The target is a YjcQ family protein from Negativicutes, and the sequence used here may be a single domain of it: MDNFKIIYKILKVFEKNLDVEEPDWEDLTPKKLNISEVLWQNLIQMLIKAGYIDGIKITSTATGTYLTPINPQITLQGLQYLEENSMMRKAYRLAKGIKDITPGI

The binder is a 119-residue nanobody, numbered sequentially rather than by an antibody scheme, which starts as: QVQLQESGGGLVQAGGSLRLSCAASGIIFRKNIIAWYRQTPGKQRERIAIINILPNIHYVDSVKGRFTISRDDAKNTMYLQMNSLIPEDTAVYYCNLIKYLRYRPEDFWGRGTQVTVSS

This is the structural model for those sequences.
């Protein structure tokens, strides 16, 4: 399982909801993402703490951790992550036919 | 206008099962946070089951494994399946919906339905 592929999917759902008055988060279920609830919980919390998504309060109790949505949204940092990982950037590198450009970033 | 209406409450013997329903008008359950609460006399209202908008399901320990929250989008109805009922489950059960608008989330409640579990 590729955790970066899952992160990309999560951020794309947030990006989709950026310009929407009534957001739809149903594509974010562990089932829809084909991952365990444990992995889902960890990835969402990582994205919040790293500043890729915001507007969600994390509450830790003796029996578990709960996420309280306030105004869930992607951040500028999350948008930058999506741009850097876009397939267009990958296709641009392949179209230029430069194998040594990979080490140069 | 948004209205939530619970049904399916009543008297049941210990060890029995009940299914509570909450029908909504003026709003849909899909895309929103939905929960069941219960309140016993002299205590604060307690959230016992929730389907969050980052959609995961959580239960308090006292009902985990016995109760199941679910949603039927075609009927716009939320359910609480209650199995292996005990007298301590006796309470008024409330349907709750939180609609997340970009600037102002809205909180809606049903009127409640009584569940009584006899020993």
């Amino acid at each position: 399982m590729d955790n970066f592929k899952i992160i990309y999917k999560i951020l794309k759902v947030f990006e989709k909801n950026l310009d929407v008055e009534e957001p739809d988060w149903e594509d974010l279920t562990p089932k829809k993402l084909n991952i365990s609830e444990v992995l889902w919980q960890n990835l969402i919390q990582m994205l919040i703490k790293a500043g890729y998504i915001d507007g969600i309060k994390i509450t830790s109790t003796a029996t578990g951790t709960y996420l309280t949505p306030i105004n869930p949204q992607i951040t500028l940092q999350g948008l930058q992550y999506l741009e850097e990982n876009s397939m267009m950037r990958k296709a641009y590198r392949l179209a230029k036919g430069i194998k040594d450009i990979t080490p140069g970033i | 206008q948004v209205q939530l209406q619970e049904s399916g409450g009543g008297l049941v013997q210990a060890g029995g099962s009940l299914r509570l329903s909450c029908a909504a008008s003026g709003i849909i359950f899909r895309k929103n946070i939905i929960a069941w609460y219960r309140q016993t006399p002299g205590k604060q209202r307690e959230r016992i089951a929730i389907i969050n908008i980052l959609p995961n399901i959580h239960y308090v320990d006292s009902v985990k494994g016995r109760f199941t929250i679910s949603r039927d989008d075609a009927k716009n109805t939320m359910y609480l399946q209650m199995n292996s009922l005990i007298p301590e489950d006796t309470a008024v059960y409330y349907c709750n919906l939180i609609k997340y608008l970009r600037y102002r989330p809205e909180d809606f409640w049903g009127r409640g339905t009584q569940v009584t579990v006899s020993s």

The site combines an acidic stretch of the target (E21, E22, D24, E26), nonpolar side chains such as W25, W40 and I56, and the strand and loop from T65 to Q73. In the starting design, the binder's CDR1 and CDR3 face the acidic stretch, while CDR2 lies against target W25, W40, Y66 and P69. All structures and binding effects described here are computed, not measured.

## Variant 1: K99Y/R102W

Judged against the starting design, K99Y/R102W is predicted to diminish binding. In CDR3, K99 forms a salt bridge with target E22, and R102 hydrogen-bonds to the backbone of target N17, V20 and E21. The variant cannot be placed with confidence. Removing positive charges beside an acidic loop is a plausible cause, though the two changes cannot be separated.

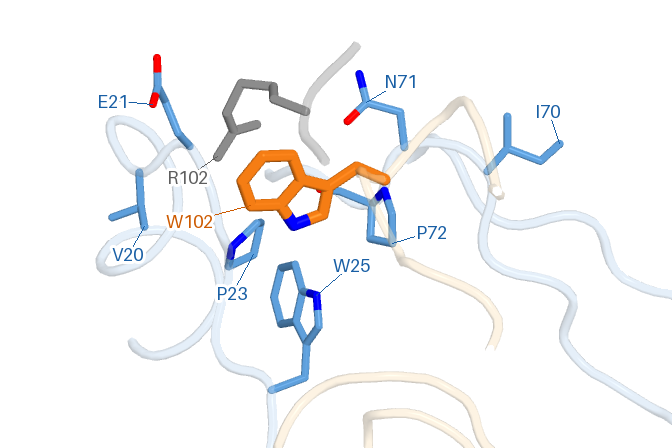
R102W, laid onto the earlier pose near target V20, E21, P23 and W25, with the old side chain gray, the new one orange and target residues blue. Dashes in these pictures mark polar contacts in a single prediction; the text counts only contacts that most of the models share.

## Variant 2: Y100W

The prediction classes Y100W as affinity-reducing. The CDR3 tyrosine packs against target I70, and the tryptophan variant has no reliable pose. The larger ring may fit poorly against this loop.

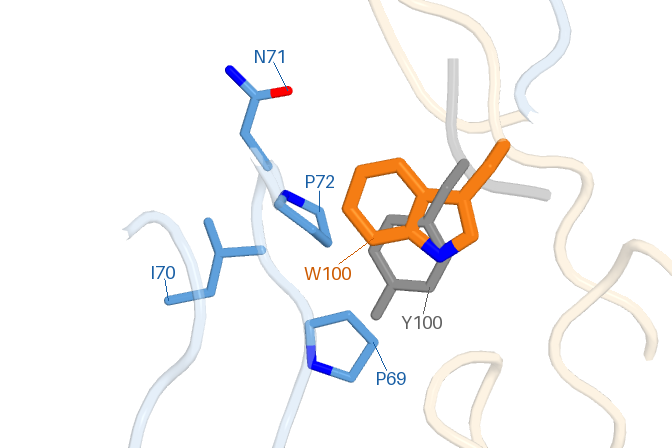
Y100W beside target P69, I70, N71 and P72.

## Variant 3: R102L

Predicted binding under R102L is impaired. Leucine has neither arginine's charge nor side-chain donors for the backbone around target N17 and V20, and the pose becomes uncertain. With the change isolated, this CDR3 position appears to depend on arginine's polar reach.

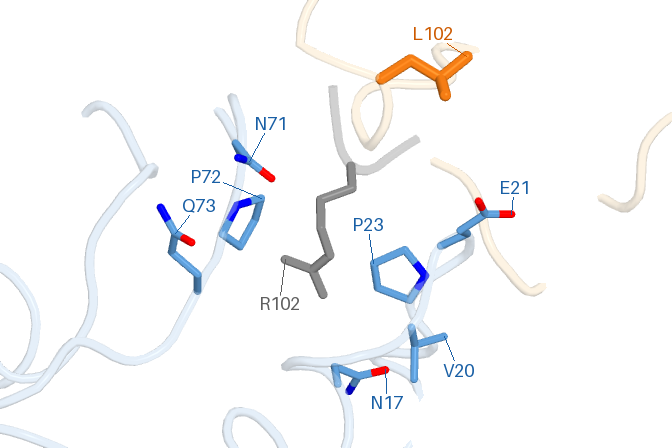
R102L, laid onto the earlier pose near target N17, V20, E21 and P23.

## Variant 4: H58Y

The computed change in binding for H58Y is an increase. The CDR2 histidine packs on target Y66. Tyrosine keeps that contact and adds a hydrogen bond to the backbone of target L67, so a longer aromatic side chain with a hydroxyl seems to suit this strand. Binder L54 also gains packing on target P69, while binder N56 loses its hydrogen bond to target Q41. H58Y is carried forward.

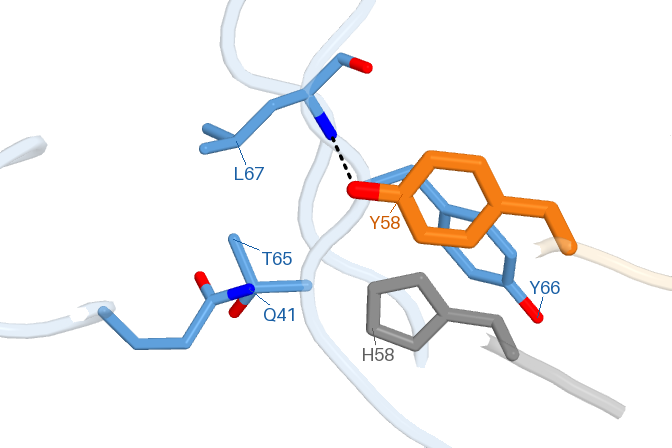
H58Y beside target T65, Y66 and L67.

## Variant 5: Y100R

Against the best design so far, Y100R is expected to weaken binding. In the H58Y model, binder Y100 packs on target P23 and hydrogen-bonds to target N71. Arginine yields no dependable pose. Since tryptophan also fares poorly, tyrosine's particular size and shape may matter more than added bulk or charge.

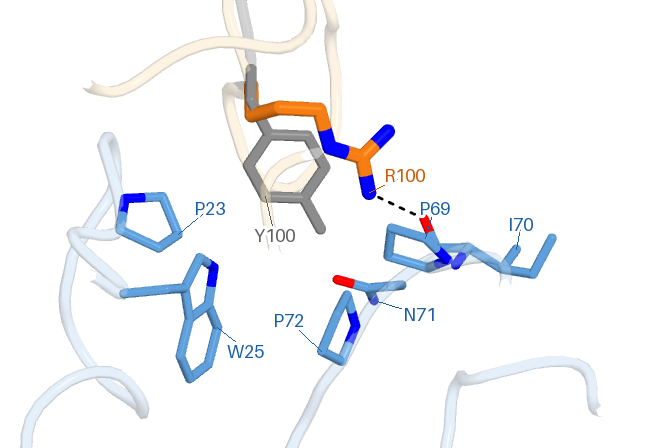
Y100R among target P23, W25, I70 and N71.

## Variant 6: R30V

R30V is modelled as affinity-reducing. In CDR1, R30 forms a salt bridge with target D24 and packs against target E26. The variant's placement is uncertain, but short, neutral valine cannot make that bridge, which probably explains the loss.

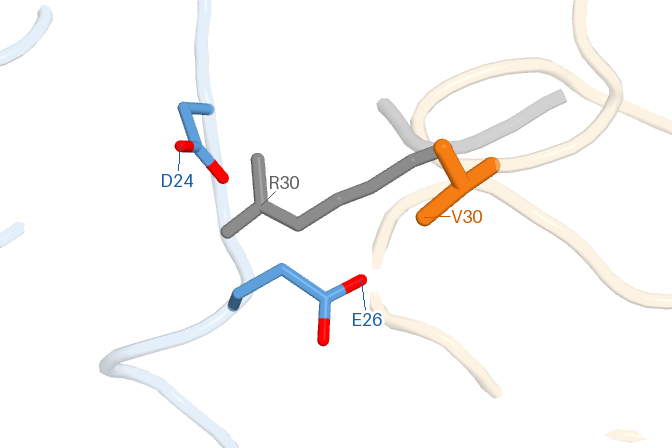
R30V beside target D24 and E26.

## Variant 7: L101F/R102G

Binding under L101F/R102G is predicted to suffer. Binder L101 packs on target E21 and E22, and phenylalanine keeps only E22. By now R102 hydrogen-bonds to target N17, E21, N71 and P72 and packs on P23, whereas glycine makes no lasting contact. Neighboring Y100 trades target P23 and N71 for a backbone bond to I70. Losing the arginine is the likelier cause, given R102L, but L101F is never tested alone.

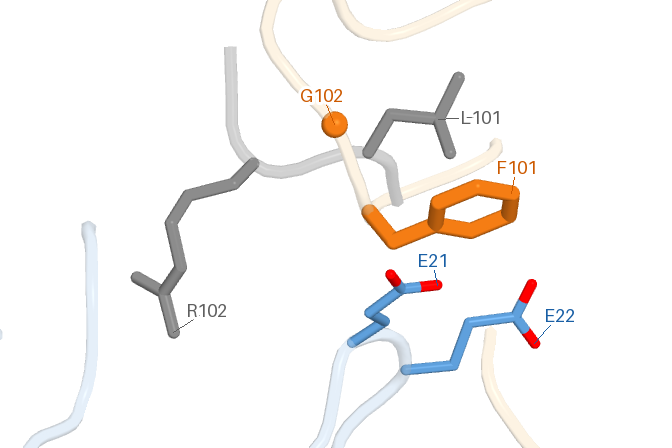
L101F/R102G near target E21 and E22, with the old binder laid onto the new pose.

## Variant 8: Y58E

For Y58E, the prediction is a decrease in binding. Glutamate removes the CDR2 ring that packs on target Y66 and the hydroxyl available to the backbone of target L67. No convincing pose emerges, consistent with this position needing an aromatic side chain.

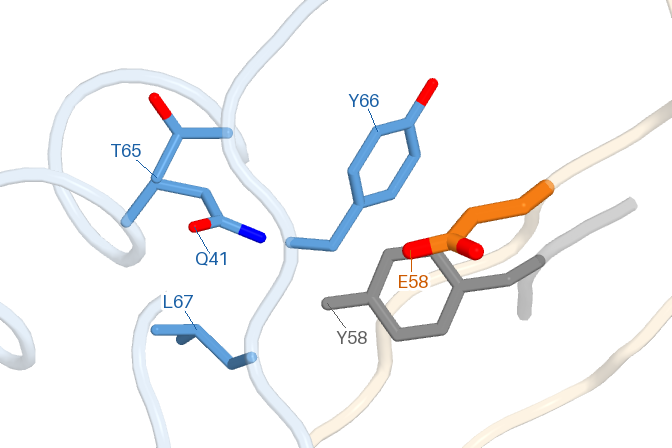
Y58E beside target T65, Y66 and L67.

## Variant 9: N56Q

Compared with the best design so far, N56Q confers improved predicted binding. In CDR2, both amides pack on target W40, but glutamine restores the hydrogen bond to target Q41 that disappeared with H58Y. Its extra methylene probably supplies the reach. Binder K31 also gains a backbone hydrogen bond to target E26. N56Q is kept alongside H58Y.

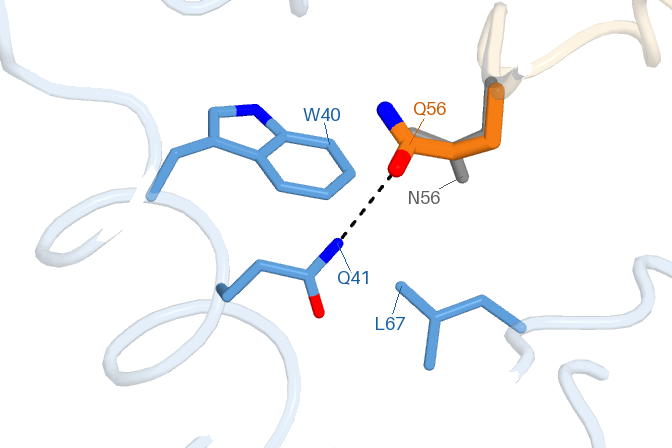
N56Q beside target W40, Q41 and L67.

## Variant 10: P55T

The model classes P55T as affinity-reducing. Threonine packs on target T29 just as the CDR2 proline does. Binder L54 even gains contact with target W25, and binder Q56 a hydrogen bond to target E37. The contacts do not explain the decline; proline may be helping to hold the loop in shape.

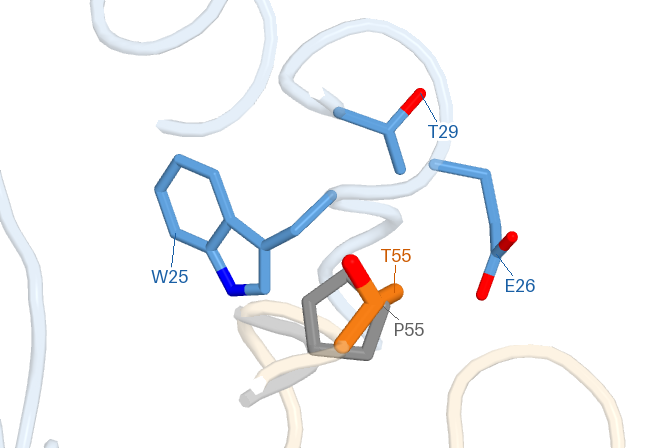
P55T near target W25, E26 and T29.

## Variant 11: P55A

Predicted binding under P55A is severely impaired. Alanine only grazes target T29. Target E26 loses its salt bridge with framework R71 and its hydrogen bond with binder K31, pairing with binder R30 instead. Both replacements give up proline's rigidity, but alanine also gives up most of the packing, which may explain its larger penalty.

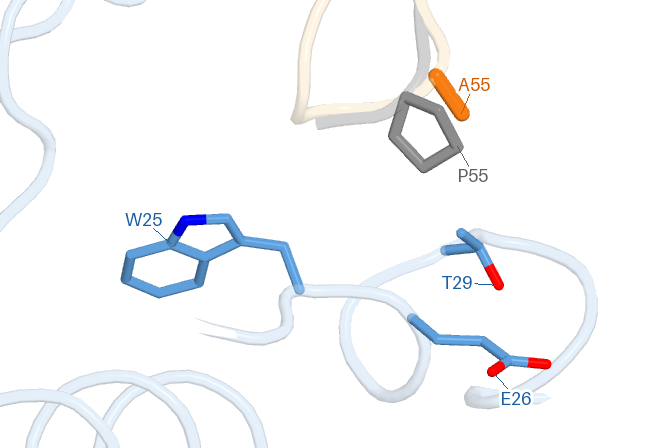
P55A near target W25, E26 and T29.

## Variant 12: I53V/Y103S

The expected change in binding for I53V/Y103S is an increase. In CDR2, valine keeps isoleucine's packing on target W25 and P69 but lets go of P72. In CDR3, Y103 hydrogen-bonds to target N71, whereas serine bonds to target E21 through both backbone and side chain. Binder Y100 and R102 gain packing on target W25, and L101 on target E21. The smaller side chains may let CDR3 settle closer, but neither change can be credited alone. Both join H58Y and N56Q.

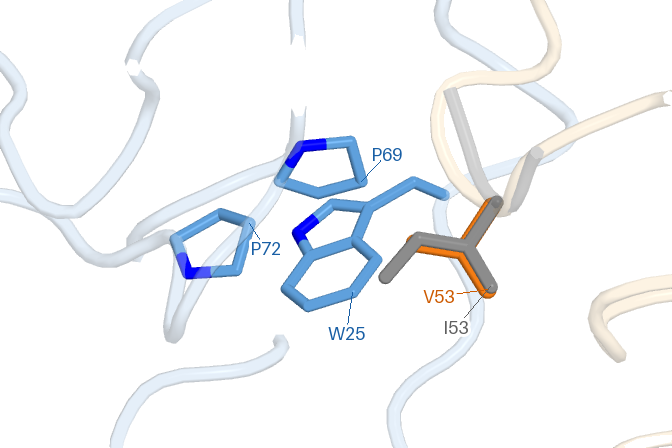
I53V beside target W25, P69 and P72.

## Variant 13: L54F

Relative to the best design so far, L54F is predicted to diminish binding. The CDR2 leucine packs on target I56 and P69, and phenylalanine extends this to W25, L28, W40 and P72. Yet binder K31 loses its hydrogen bond to target E26, Q56 its bond to target Q41, and Y100 its packing on target W25. The ring may fill this nonpolar patch at the cost of displacing other parts of the binder.

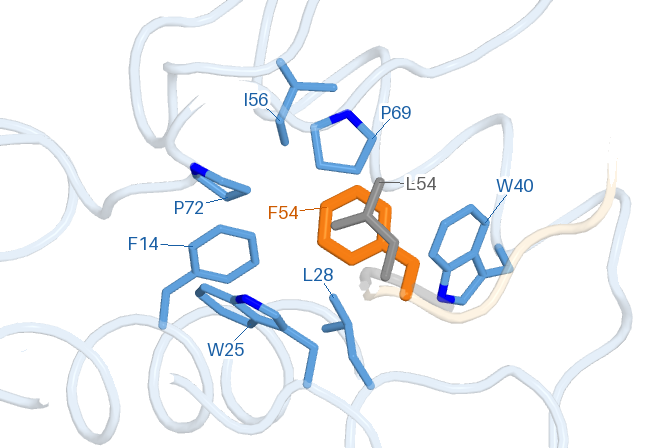
L54F among target W25, L28, W40, I56, P69 and P72.

## Variant 14: L54F/Y58L

L54F/Y58L is computed to be affinity-reducing. Binder F54 again packs broadly, and the same hydrogen bonds to target E26 and Q41 disappear, along with binder K31's salt bridge to target E22. Leucine at binder position 58 still touches target Y66 but loses tyrosine's packing and hydrogen bond with target L67. Since L54F is unfavorable alone, the share due to Y58L is unclear.

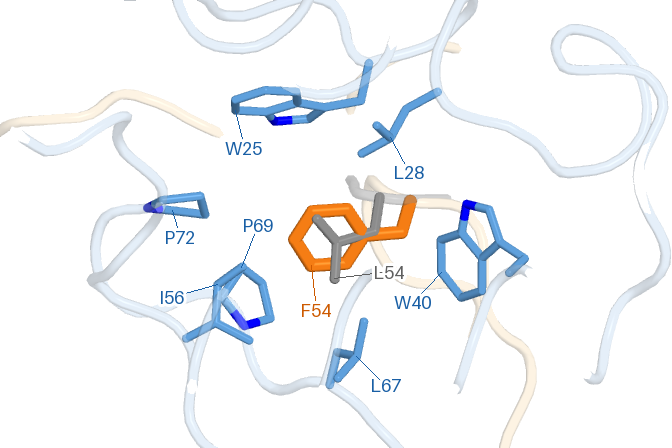
L54F among target W25, L28, W40, I56, L67 and P69.

## Variant 15: K31D

Binding under K31D is predicted to be sharply impaired. In CDR1, K31 packs on target E22 and D24, forms a salt bridge with E22 and makes a backbone hydrogen bond to E26. The variant has no trustworthy pose, but aspartate would put a negative charge among these acids, so repulsion probably compounds the lost bridge.

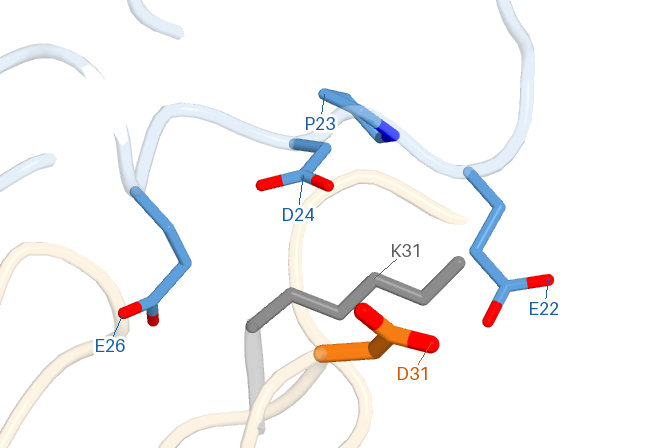
K31D, laid onto the earlier pose near target E22, D24 and E26.

## Variant 16: L54F/P105V

The modelled change in binding for L54F/P105V is a decrease. Neither proline nor valine at CDR3 position 105 contacts the target consistently. Binder F54 now reaches target F14 too, but the hydrogen bonds to target E26 and Q41 are lost once more. That recurring pattern points to the phenylalanine, and P105V does not rescue it.

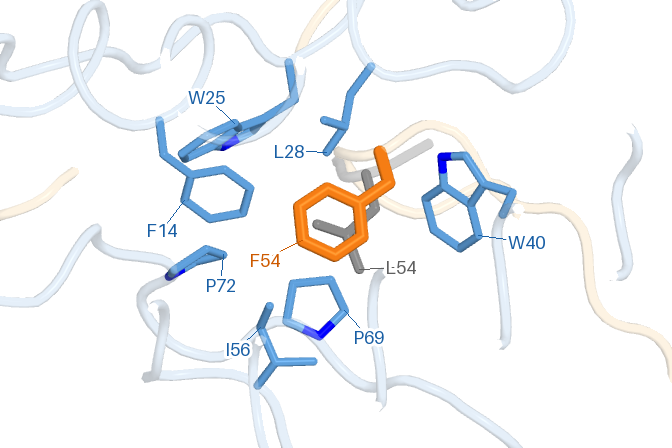
L54F among target F14, W25, L28, W40, I56 and P69.

## Variant 17: K31L

Set against the best design so far, K31L confers greatly diminished predicted binding. Leucine keeps only the packing on target D24, losing the salt bridge to E22 and the hydrogen bond to E26. CDR3 is affected too, as R102 loses its backbone bond to target E21 and its packing on P23. A neutral replacement being so costly suggests that lysine's positive charge is itself needed.

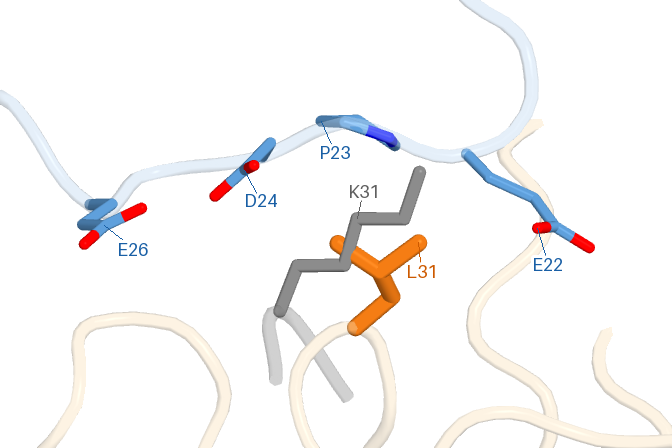
K31L beside target E22, D24 and E26.

## Variant 18: K31L/N52S

The prediction classes K31L/N52S as strongly affinity-reducing, with no confident placement on the target. In CDR2, N52 hydrogen-bonds to the backbone of target L67 and packs on P69, which the shorter serine might not reach. K31L already carries a large penalty alone, however, so this says little about N52S.

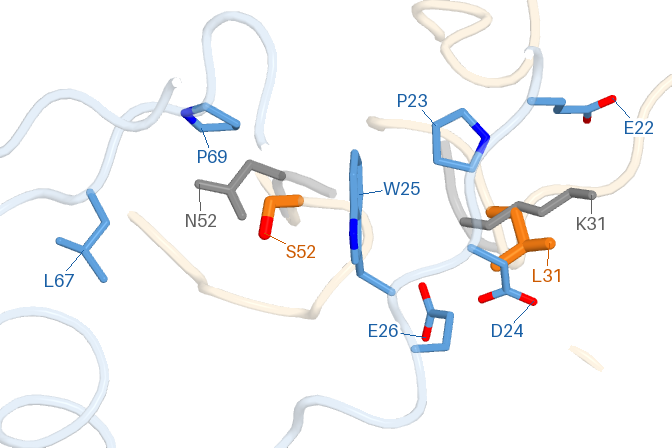
K31L/N52S, laid onto the earlier pose near target E22, D24, E26, L67 and P69.

## The final design

The best design overall is variant 12, carrying I53V/N56Q/H58Y/Y103S: QVQLQESGGGLVQAGGSLRLSCAASGIIFRKNIIAWYRQTPGKQRERIAIINVLPQIYYVDSVKGRFTISRDDAKNTMYLQMNSLIPEDTAVYYCNLIKYLRSRPEDFWGRGTQVTVSS

It is predicted to bind far better than the starting design, though its modelled interface is only moderately confident.

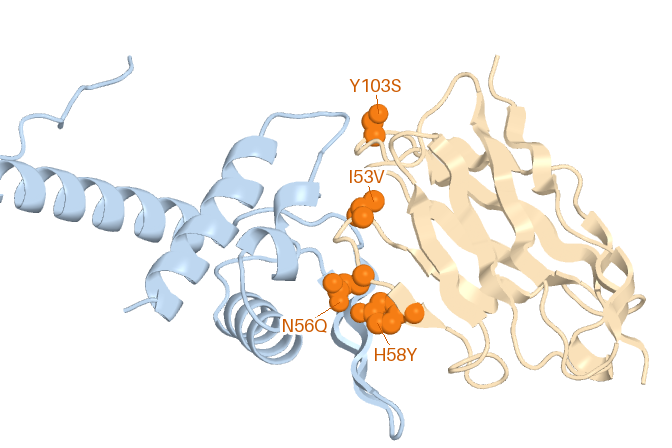
The whole final complex, with the target pale blue, the binder pale orange and the side chains that differ from the start as orange spheres.

## What this target wants

The predictions favor long, positively charged side chains along the target's acidic stretch. Binder K31 pairs with target E22, and acidic or nonpolar replacements there bring large predicted losses. Binder R30 pairs with target D24, and R102 bonds to the target backbone at N17, V20, E21 and P72; hydrophobic replacements are disfavored at both. Binder K99 and framework R71 add salt bridges to target E22 and E26, though neither is tested alone.

In CDR2, the predictions favor tyrosine at 58, to pack on target Y66 and bond to the L67 backbone, and glutamine at 56, to rest on target W40 and reach Q41. They also favor proline at 55 against target T29 and leucine at 54 against target I56 and P69. In CDR3, tyrosine at 100 is preferred to tryptophan or arginine. The smaller V53 and S103, facing target W25 and E21 respectively, are supported only as a pair.

Beyond preserving the basic residues, the predictions argue against glutamate at binder position 58, threonine or alanine at 55, and phenylalanine at 54, where broader packing repeatedly comes with lost hydrogen bonds elsewhere.